# Mutational analysis of a minibinder against a DUF4393 protein

The starting design was a 67-residue minibinder that laid two helices across a largely helical surface of its target, a DUF4393 domain-containing protein from Pseudonocardiaceae. All structures and outcomes described here were model predictions, not experimental results.

Target sequence: MKRDKSGKAVSGAGQDAALGALATLASVALGANPVGATLVGGSAPVLKYLQQVWTRAGERRGDRAARSLEHAADLLDVGLDILVERAAGHDAHLELLAQVLEAAARTSMEDKIQALGQILADGLRSDSHLDEARLLASMVNDLEAPHVVVLKLIAEQPEPPKAMWSNPGGHRGWERTHLALALSDYDGFLDGVLAALVRHGALRTLGDGTWDGVANTDAHGITRLGTRCLQLLGHEPTESPNAPDGSAESEN

Starting design: SEKFEKFLKIAEKLFDVLEKKIKELEEERETADGDDLEEVEEKLERFKDHYEYFVKFVIRELKKAVS

Here is the predicted structure of the unmutated complex.
């Protein structure tokens, strides 16, 4: 490990401490008076100084956020400068931007990075899509592979297979017991997966009251928001225009 | 490296735009009165909160990058 800082490489622990001190100083200068940061004349000099210190370090998380923004700019057919100006012009756009940046920085999934770029583009394109974009950003941020598997299964086949039916007349949608049979490895965490999908509005429960004494069971159906989430993640529904119904997959 | 420089350039642009917006709102505040003053002050507070958030976000990502 190197022991000097001047003109010499520093150890990982020494570099972390130096970067931590600089980040703390920058945060104090900016946080104390972000508009009138008179010591450095705004944030730009602080960012350039930090850039000089950290140029060899972490590219991976920052790169993910930049790629989502680049994708959004491409989808809107504008330069990145214009994208940023549009996002910064309205506080609701800034909230969406914050959601997208936070989610992109946390994921290694390329599908999520692309979805978040599309979500940002949709929300910035029209205020009529802004509320949906914010819901989708939150959903994409929280959902993991098991959630996507369950959501995709229900999207591809809205009703459980007949072999699983407990009611001769059928079921409105997938019940937990049907999902546990179809996804036997999920039994230990399936309740949490379903709760998250319902909480985000990707699934709705169909376990309403029954008037004829049919068992009151919680069936699950996919929502329009859940379908949109799958589309954004690159999981197109098997149904295309004129596709057959049922469990059959779409043709080649 | 090049990818990290791109992230910081995006952050720099965002901060520049936000700082300009905040300065514009502060100038509006100097001449506003009544309901207009209240509206400008609310906007100013929200933009300052966003500005602080994004500064902290960038610093947090830089810290993660070196750990």
């Amino acid at each position: 490990m190197k022991r000097d800082k001047s003109g010499k490489a520093v150890s990982g622990a020494g570099q972390d401490a130096a970067l931590g001190a600089l980040a703390t100083l920058a945060s104090v200068a900016l946080g104390a008076n972000p508009v009138g940061a008179t010591l450095v004349g705004g944030s730009a000099p602080v960012l350039k100084y930090l850039q000089q210190v950290w140029t060899r370090a972490g590219e991976r998380r920052g790169d993910r956020a930049a790629r989502s923004l680049e994708h959004a700019a491409d989808l809107l057919d504008v330069g990145l400068d214009i994208l940023v100006e549009r996002a910064a012009g309205h506080d609701a756009h800034l909230e969406l931007l914050a959601q997208v940046l936070e989610a992109a920085a946390r994921t290694s999934m390329e599908d999520k990075i692309q979805a978040l770029g599309q979500i940002l583009a949709d929300g910035l394109r029209s205020d009529s899509h802004l509320d949906e974009a914010r819901l989708l950003a939150s959903m994409v941020n929280d959902l993991e592979a098991p959630h996507v598997v369950v959501l995709k299964l229900i999207a591809e086949q809205p009703e459980p297979p007949k072999a699983m039916w407990s009611n001769p007349g059928g079921h409105r949608g997938w019940e937990r017991t049907h999902l546990a049979l179809a996804l036997s490895d999920y039994d230990g965490f399936l309740d949490g997966v379903l709760a998250a999908l319902v909480r985000h509005g990707a699934l709705r429960t169909l376990g309403d009251g029954t008037w004829d004494g049919v068992a009151n069971t919680d069936a699950h159906g996919i929502t329009r928001l859940g379908t949109r989430c799958l589309q954004l993640l690159g999981h197109e529904p098997t149904e295309s225009p004129n596709a057959p119904d049922g469990s059959a997959e779409s043709e080649n | 490296s090049e990818k990290f420089e791109k992230f910081l350039k995006i952050a720099e642009k965002l901060f520049d735009v936000l700082e300009k917006k905040i300065k514009e709102l502060e100038e509006e505040r100097e001449t506003a009165d009544g309901d207009d003053l209240e509206e400008v002050e609310e906007k100013l507070e929200r933009f300052k909160d966003h500005y602080e958030y994004f500064v902290k976000f960038v610093i947090r990502e830089l810290k993660k990058a070196v750990s």

On the binder's first helix, I10, L14 and F15 rested against nonpolar target residues including L69, V84 and L47, while K6 and K13 formed salt bridges with target E70 and E85. On the second helix, F47, H50, Y53, F54 and F57 lined the target's surface from L94 to A105. Binder F4, L62 and V66 gathered around target W54. Each variant was built on the current lead, initially this design, and compared with it.

## 1. H50A

If H50A was made, the binder was predicted to bind the target worse. On the second helix, H50 had lain against target L94 and E95, and with alanine there the binder could not be placed reliably. The imidazole ring probably supplied useful packing in this sequence context. The starting design remained the current lead.

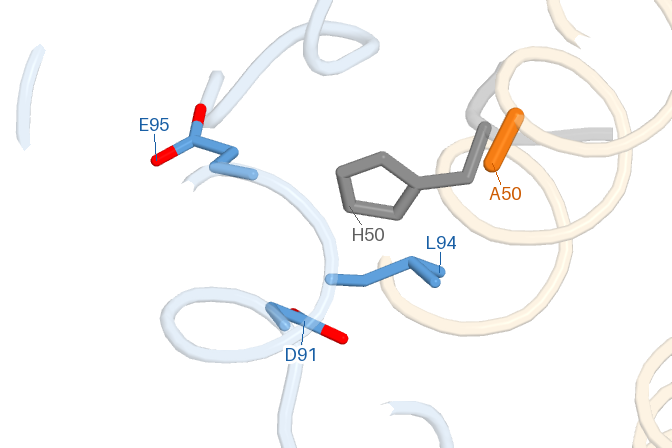
H50A is shown beside target D91, L94 and E95, with the old side chain in gray, the new one in orange and target residues in blue. Throughout, dashed lines are the polar contacts of just the one model drawn; only those that persist from model to model count as bonds in the text.

## 2. F57M

Bearing the F57M mutation, the binder was expected to bind less strongly. F57, on the second helix, had covered target L101 and A105, whereas the variant had no dependable binding geometry. Methionine is hydrophobic but flexible, so this patch may have needed the broad, rigid face of a ring. F57 was retained.

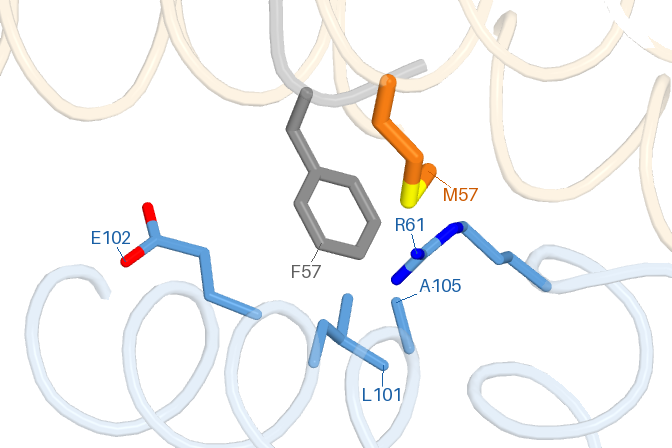
F57M is shown with target R61, L101, E102 and A105.

## 3. E12D, F15R and F57Y

Where E12D, F15R and F57Y were made together, predicted affinity slipped. On the binder, E12 had paired with target K48, F15 had met target S43 and L47, and F57 had covered target L101 and A105. The variant's placement was uncertain. A shortened acid, a charge beside leucine or a hydroxyl on a nonpolar patch could each have contributed, and none was kept.

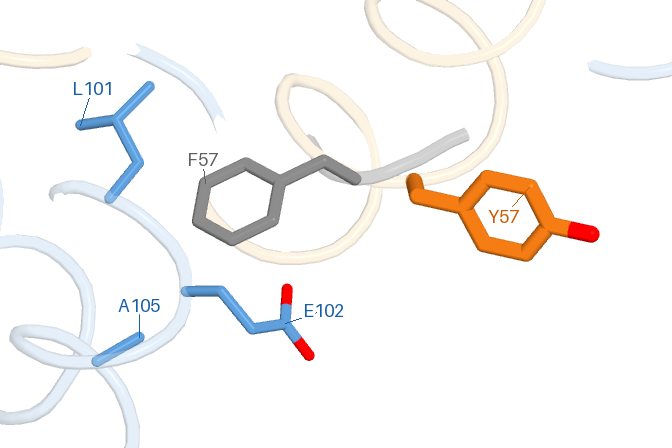
F57Y is shown near target L101, E102 and A105, with the variant overlaid on the earlier design's pose.

## 4. K21Q, F47Y and H50A

If K21Q, F47Y and H50A were combined, the binder was predicted to bind far better. On the first helix, K21 had lacked a stable partner, but Q21 reached target G89. On the second, Y47 kept phenylalanine's contact with target L94, leaned on D91 and hydrogen-bonded to the target backbone at A88, H90 and D91. A50 still touched target L94 but no longer E95.

Nearby, binder K43 replaced R46 in packing against target D91, and binder L14 and L18 lost contact with target L97 and L94, respectively. The tyrosine hydroxyl plausibly anchored the target loop, perhaps using room freed by alanine, although the mutations were not separated. H50A, unfavorable alone, was carried forward with the other two in what became the current lead.

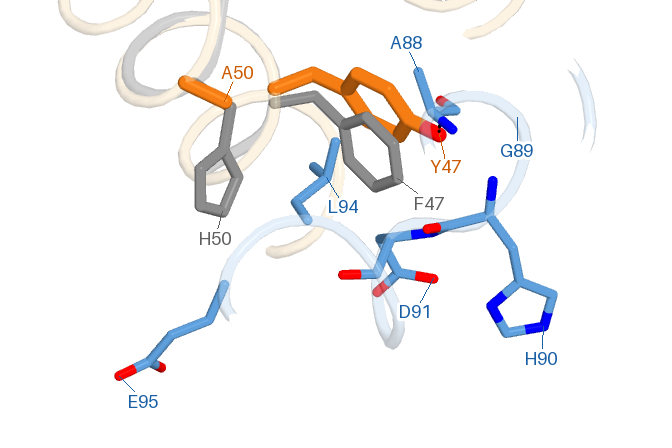
F47Y and H50A are shown with target A88, G89, H90, D91, L94 and E95.

## 5. L14Y

Bearing L14Y, the binder was modelled as binding far less strongly. L14, midway along the first helix, had sat against target V84, and no convincing complex emerged with tyrosine. The larger, polar-tipped ring probably did not fit the space leucine had occupied. The mutation was dropped.

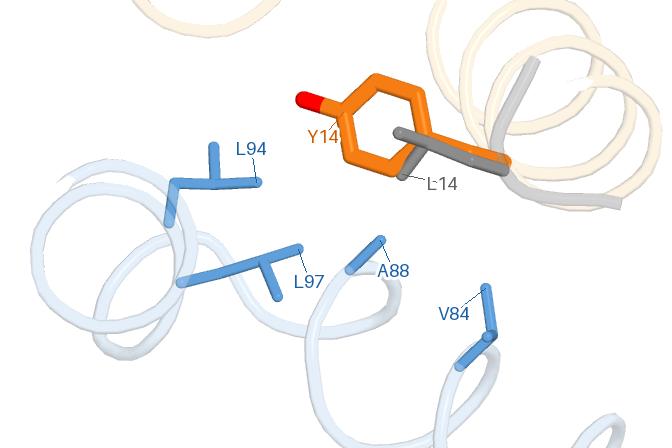
L14Y is shown among target V84, A88, L94 and L97, with the variant overlaid on the earlier design's pose.

## 6. E2D, I22L and L62M

Where E2D, I22L and L62M were introduced, computed affinity fell sharply. On the first helix, E2 had only grazed target E59 and I22 had made no consistent contact. On the second, L62 had rested against target L22 and W54. That made L62M a reasonable suspect, but the variant could not be positioned with confidence and the cause remained unresolved. The current lead stood.

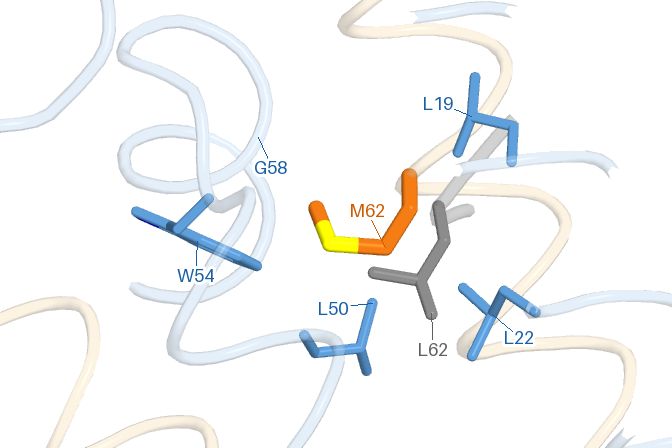
L62M is shown with target L19, L22, L50, W54 and G58.

## 7. L62Y

If L62Y was made, the binder was expected to bind worse. Tyrosine kept leucine's contacts with target L22 and W54 and extended to L19, L50 and V53. Binder I59 and K63 also reached target L22 and L19, respectively. These added contacts did not explain the decline, although accommodating a bulky ring may have carried a cost. L62Y was not adopted.

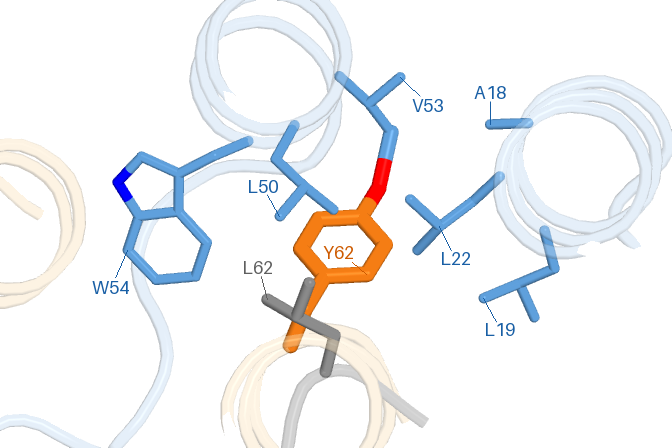
L62Y is shown with target A18, L19, L22, L50, V53 and W54.

## 8. S1Y, Y47D and K64L

Bearing S1Y, Y47D and K64L, the binder was predicted to bind far less strongly. The N-terminal S1 had brushed target W54 and E59, K64 on the second helix had touched target R61, and Y47 had held the target backbone around H90. No reliable arrangement was found for the variant. Aspartate lacks tyrosine's reach and might have been repelled by target D91, but its effect was not isolated. All three mutations were discarded.

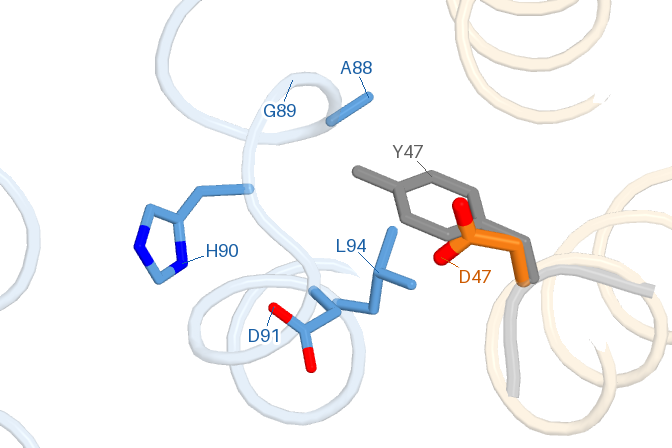
Y47D is shown by target A88, G89, H90, D91 and L94, with the variant overlaid on the earlier design's pose.

## 9. E52D

Where E52D was made, modelled affinity slipped. This second-helix position exchanged a glancing contact with target L30 for an equally faint one with P34, while binder I10 gained contact with target L69. The contacts offered no clear reason, but aspartate favors helices less than glutamate does and may have weakened the binder's own structure. E52 stayed.

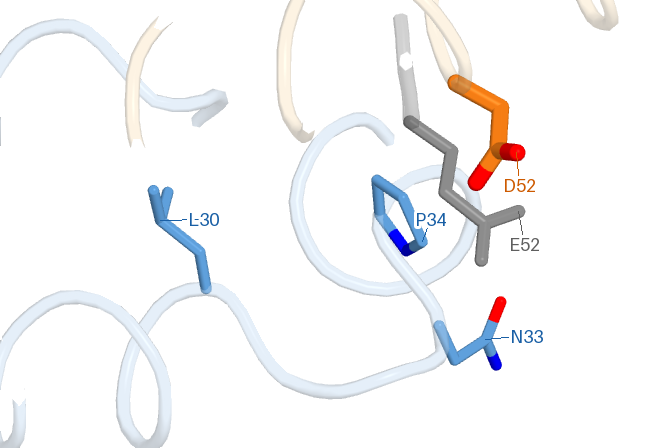
E52D is shown with target L30, N33 and P34.

## 10. F4D

If F4D was made, the binder was predicted to bind better. In the current lead, F4 had lain against target A57 and G58, whereas aspartate met target W54 and R56. An acid probably suited this arginine-rich part of the target, and aspartate is also generally favorable in the first turn of a helix, where this residue sat. The variant became the current lead.

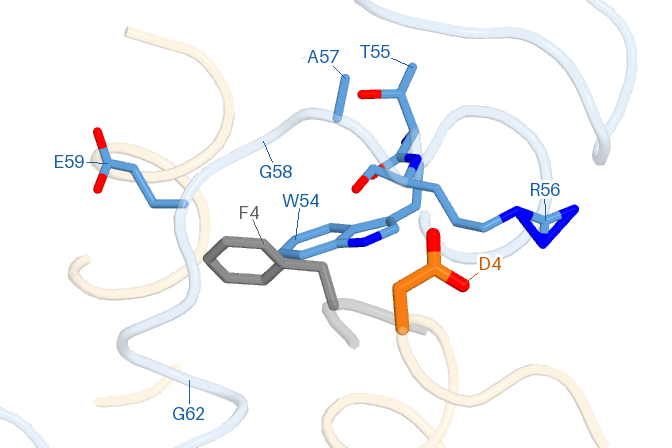
F4D is shown with target W54, T55, R56, A57, G58, E59 and G62.

## 11. L62V

Bearing L62V, the binder was expected to bind more strongly. Leucine had contacted target L22 and W54, while valine settled against L50, V53 and W54. Binder F7 and E12 gained contacts with target W54 and L47, respectively, and binder Y51 hydrogen-bonded to target T38. Binder E52 and I59 lost contact with target L30 and A26, and binder K64 was no longer close to the like charge of target R61.

Given the earlier tyrosine result, a compact side chain seemed to let the helices seat more comfortably. L62V joined the current lead.

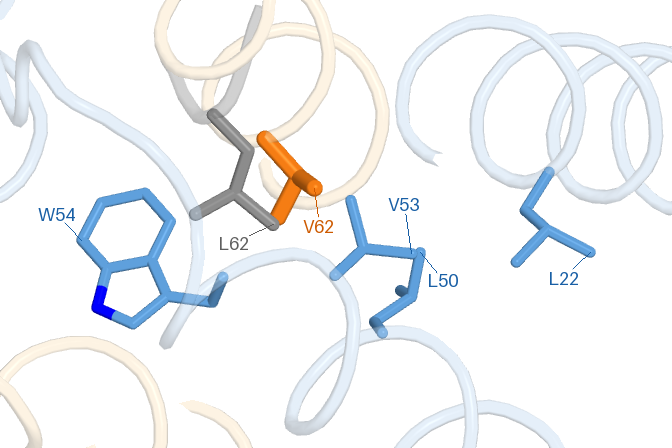
L62V is shown with target L22, L50, V53 and W54.

## 12. F54T

Where F54T was made, predicted affinity dropped steeply. F54, in the middle of the second helix's binding face, had covered target L97, A98 and L101, and the threonine variant had no well-defined position on the target. A small, polar side chain probably left this hydrophobic patch unfilled. F54 was retained.

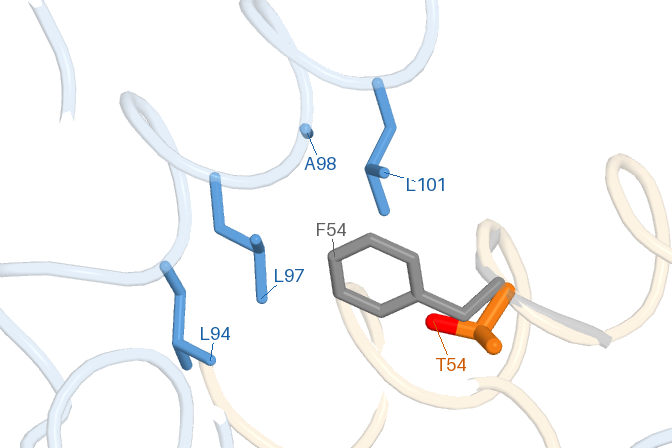
F54T is shown near target L94, L97, A98 and L101, with the variant overlaid on the earlier design's pose.

## 13. Q21F

If Q21F was made, the binder was computed to bind far worse. Glutamine had touched target G89, and phenylalanine touched A88 as well. However, binder Y47 lost its hydrogen bond to the backbone of target D91, binder Y51 lost its bond to target T38, and binder I59 left target S27. The ring may have crowded the loop that Y47 engaged. Q21 was kept.

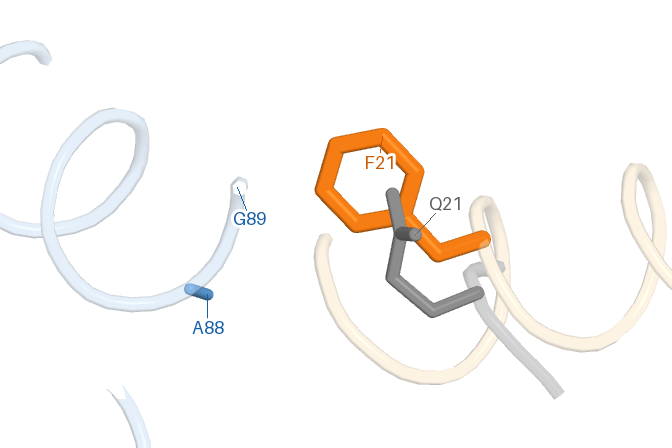
Q21F is shown with target A88 and G89.

## 14. S1Q, Y53M and A65N

Bearing S1Q, Y53M and A65N, the binder was predicted to bind far less strongly. Q1 lost serine's marginal contact with target R3. On the second helix, M53 still met target A98 but lacked tyrosine's hydrogen bond to target E102, and N65 touched target W54 as alanine had. Binder F57 gained contact with target E102, while binder Y51 lost its bond to target T38. Removing the Y53 hydroxyl was a plausible cause, though not tested alone. The current lead was unchanged.

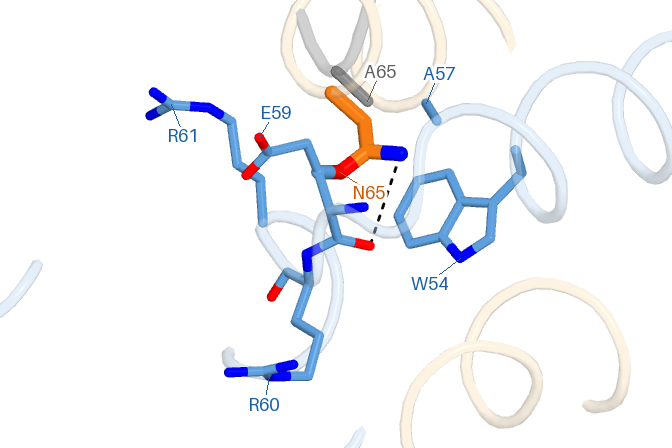
A65N is shown with target W54, A57, E59, R60 and R61.

## 15. K13Y, Y47F and A65N

Where K13Y, Y47F and A65N were combined, expected affinity fell sharply. On the first helix, Y13 lay against target L80, D81 and V84 but forfeited lysine's salt bridge to target E85. F47 stayed beside the target loop without tyrosine's backbone hydrogen bonds. N65 kept contact with target W54, reached target E59 and R60, and hydrogen-bonded to the latter's backbone. Binder I22, K43 and Y51 lost interactions with target L39, D91 and T38, respectively.

The polar losses at positions 13 and 47 probably outweighed the gains, although A65N, common to this variant and the previous one, could not be cleared. None was carried forward.

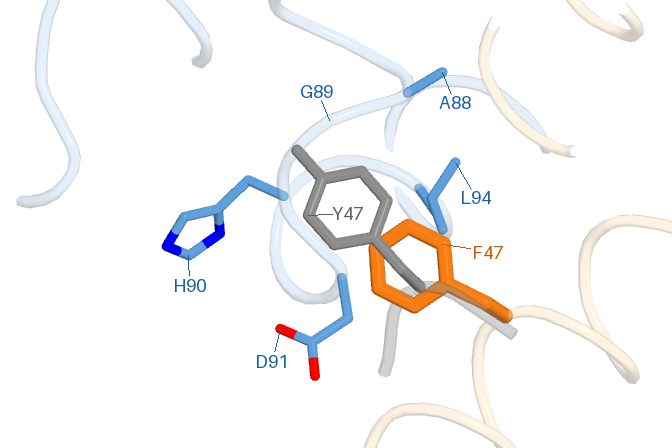
Y47F is shown with target A88, G89, H90, D91 and L94.

## 16. K9Q

If K9Q was made, the binder was predicted to bind about equally well. K9, on the first helix, had no persistent partner, and glutamine only skimmed target Q51. Binder V55, I59 and V62 gained contacts with target A29, A26 and L22, while binder I22 and Y51 parted from target L39 and T38. Position 9 appeared peripheral, and the current lead was kept.

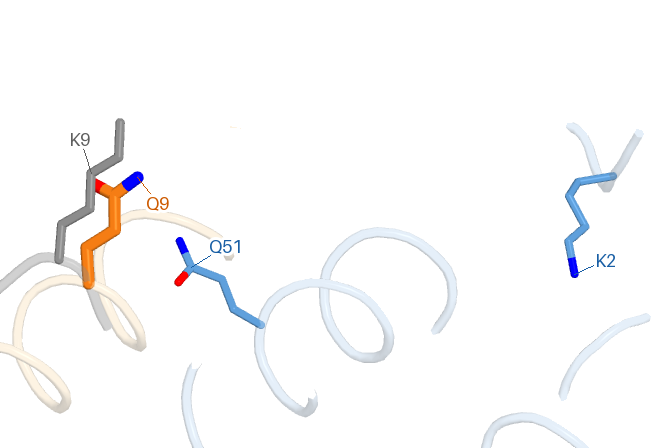
K9Q is shown with target K2 and Q51.

## 17. K63E

Bearing K63E, the binder was modelled as binding with roughly unchanged strength. Near the end of the second helix, lysine had lightly touched target S27, whereas glutamate hydrogen-bonded to target Y49. Binder L8, K56 and I59 gained contacts with target L50, V35 and V46. Binder I22 and I59 left target L39 and S27, and binder Y51 again lost its bond to target T38, suggesting that this bond was dispensable. K63E was not adopted.

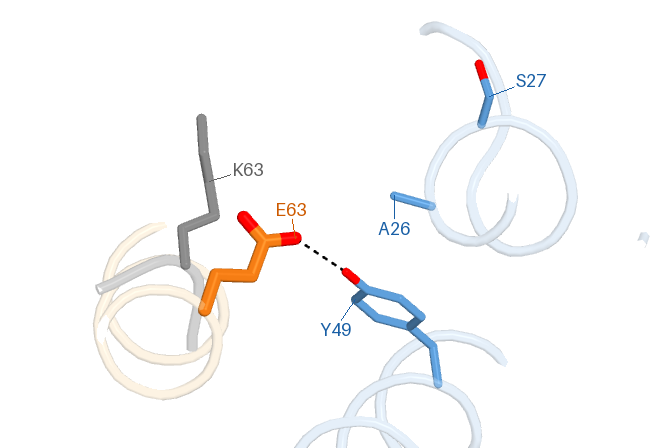
K63E is shown with target A26, S27 and Y49.

## The final design and the target's preferences

The best design overall was variant 11, which carried F4D, K21Q, F47Y, H50A and L62V. It was predicted to bind far better than the starting design, with a confidently modelled interface.

Final design: SEKDEKFLKIAEKLFDVLEKQIKELEEERETADGDDLEEVEEKLERYKDAYEYFVKFVIREVKKAVS

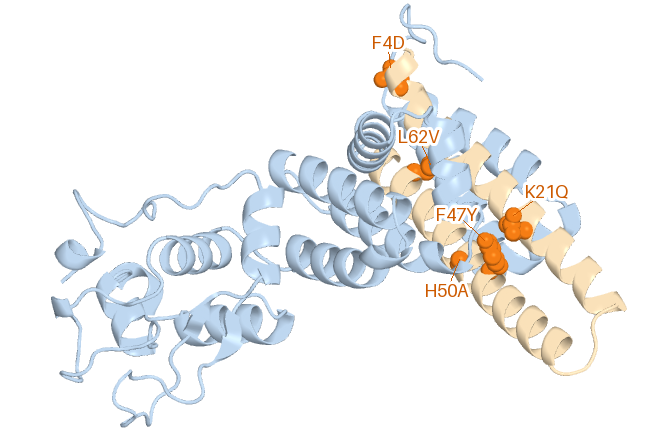
The final complex is shown with the target in pale blue, the binder in pale orange and side chains that differ from the start as orange spheres.

The predictions favored a hydrophobic center, with phenylalanine at binder positions 54 and 57 against target L97, A98, L101 and A105, and leucine at 14 against target V84. At position 62, compact valine did best beside target L50, V53 and W54.

Around this center they favored well-placed polar groups. Binder Y47 hydrogen-bonded to the target backbone at A88, H90 and D91, and was beneficial in the company of Q21 and A50. Aspartate outperformed phenylalanine at position 4 and formed a salt bridge with target R60 in the final model. Binder K13 and Y53, paired with target E85 and E102, also appeared worth preserving, although that evidence came only from combined mutations. Positions 9 and 63 tolerated the changes tried.

The predictions disfavored aromatic rings at binder positions 14, 21 and 62, loss of the rings at 54 and 57, aspartate at 52, and H50A on its own. Both variants that replaced Y47, each alongside other mutations, also fared far worse. Overall, they favored side chains matched in size and polarity to the local target surface over those that simply touched more of it.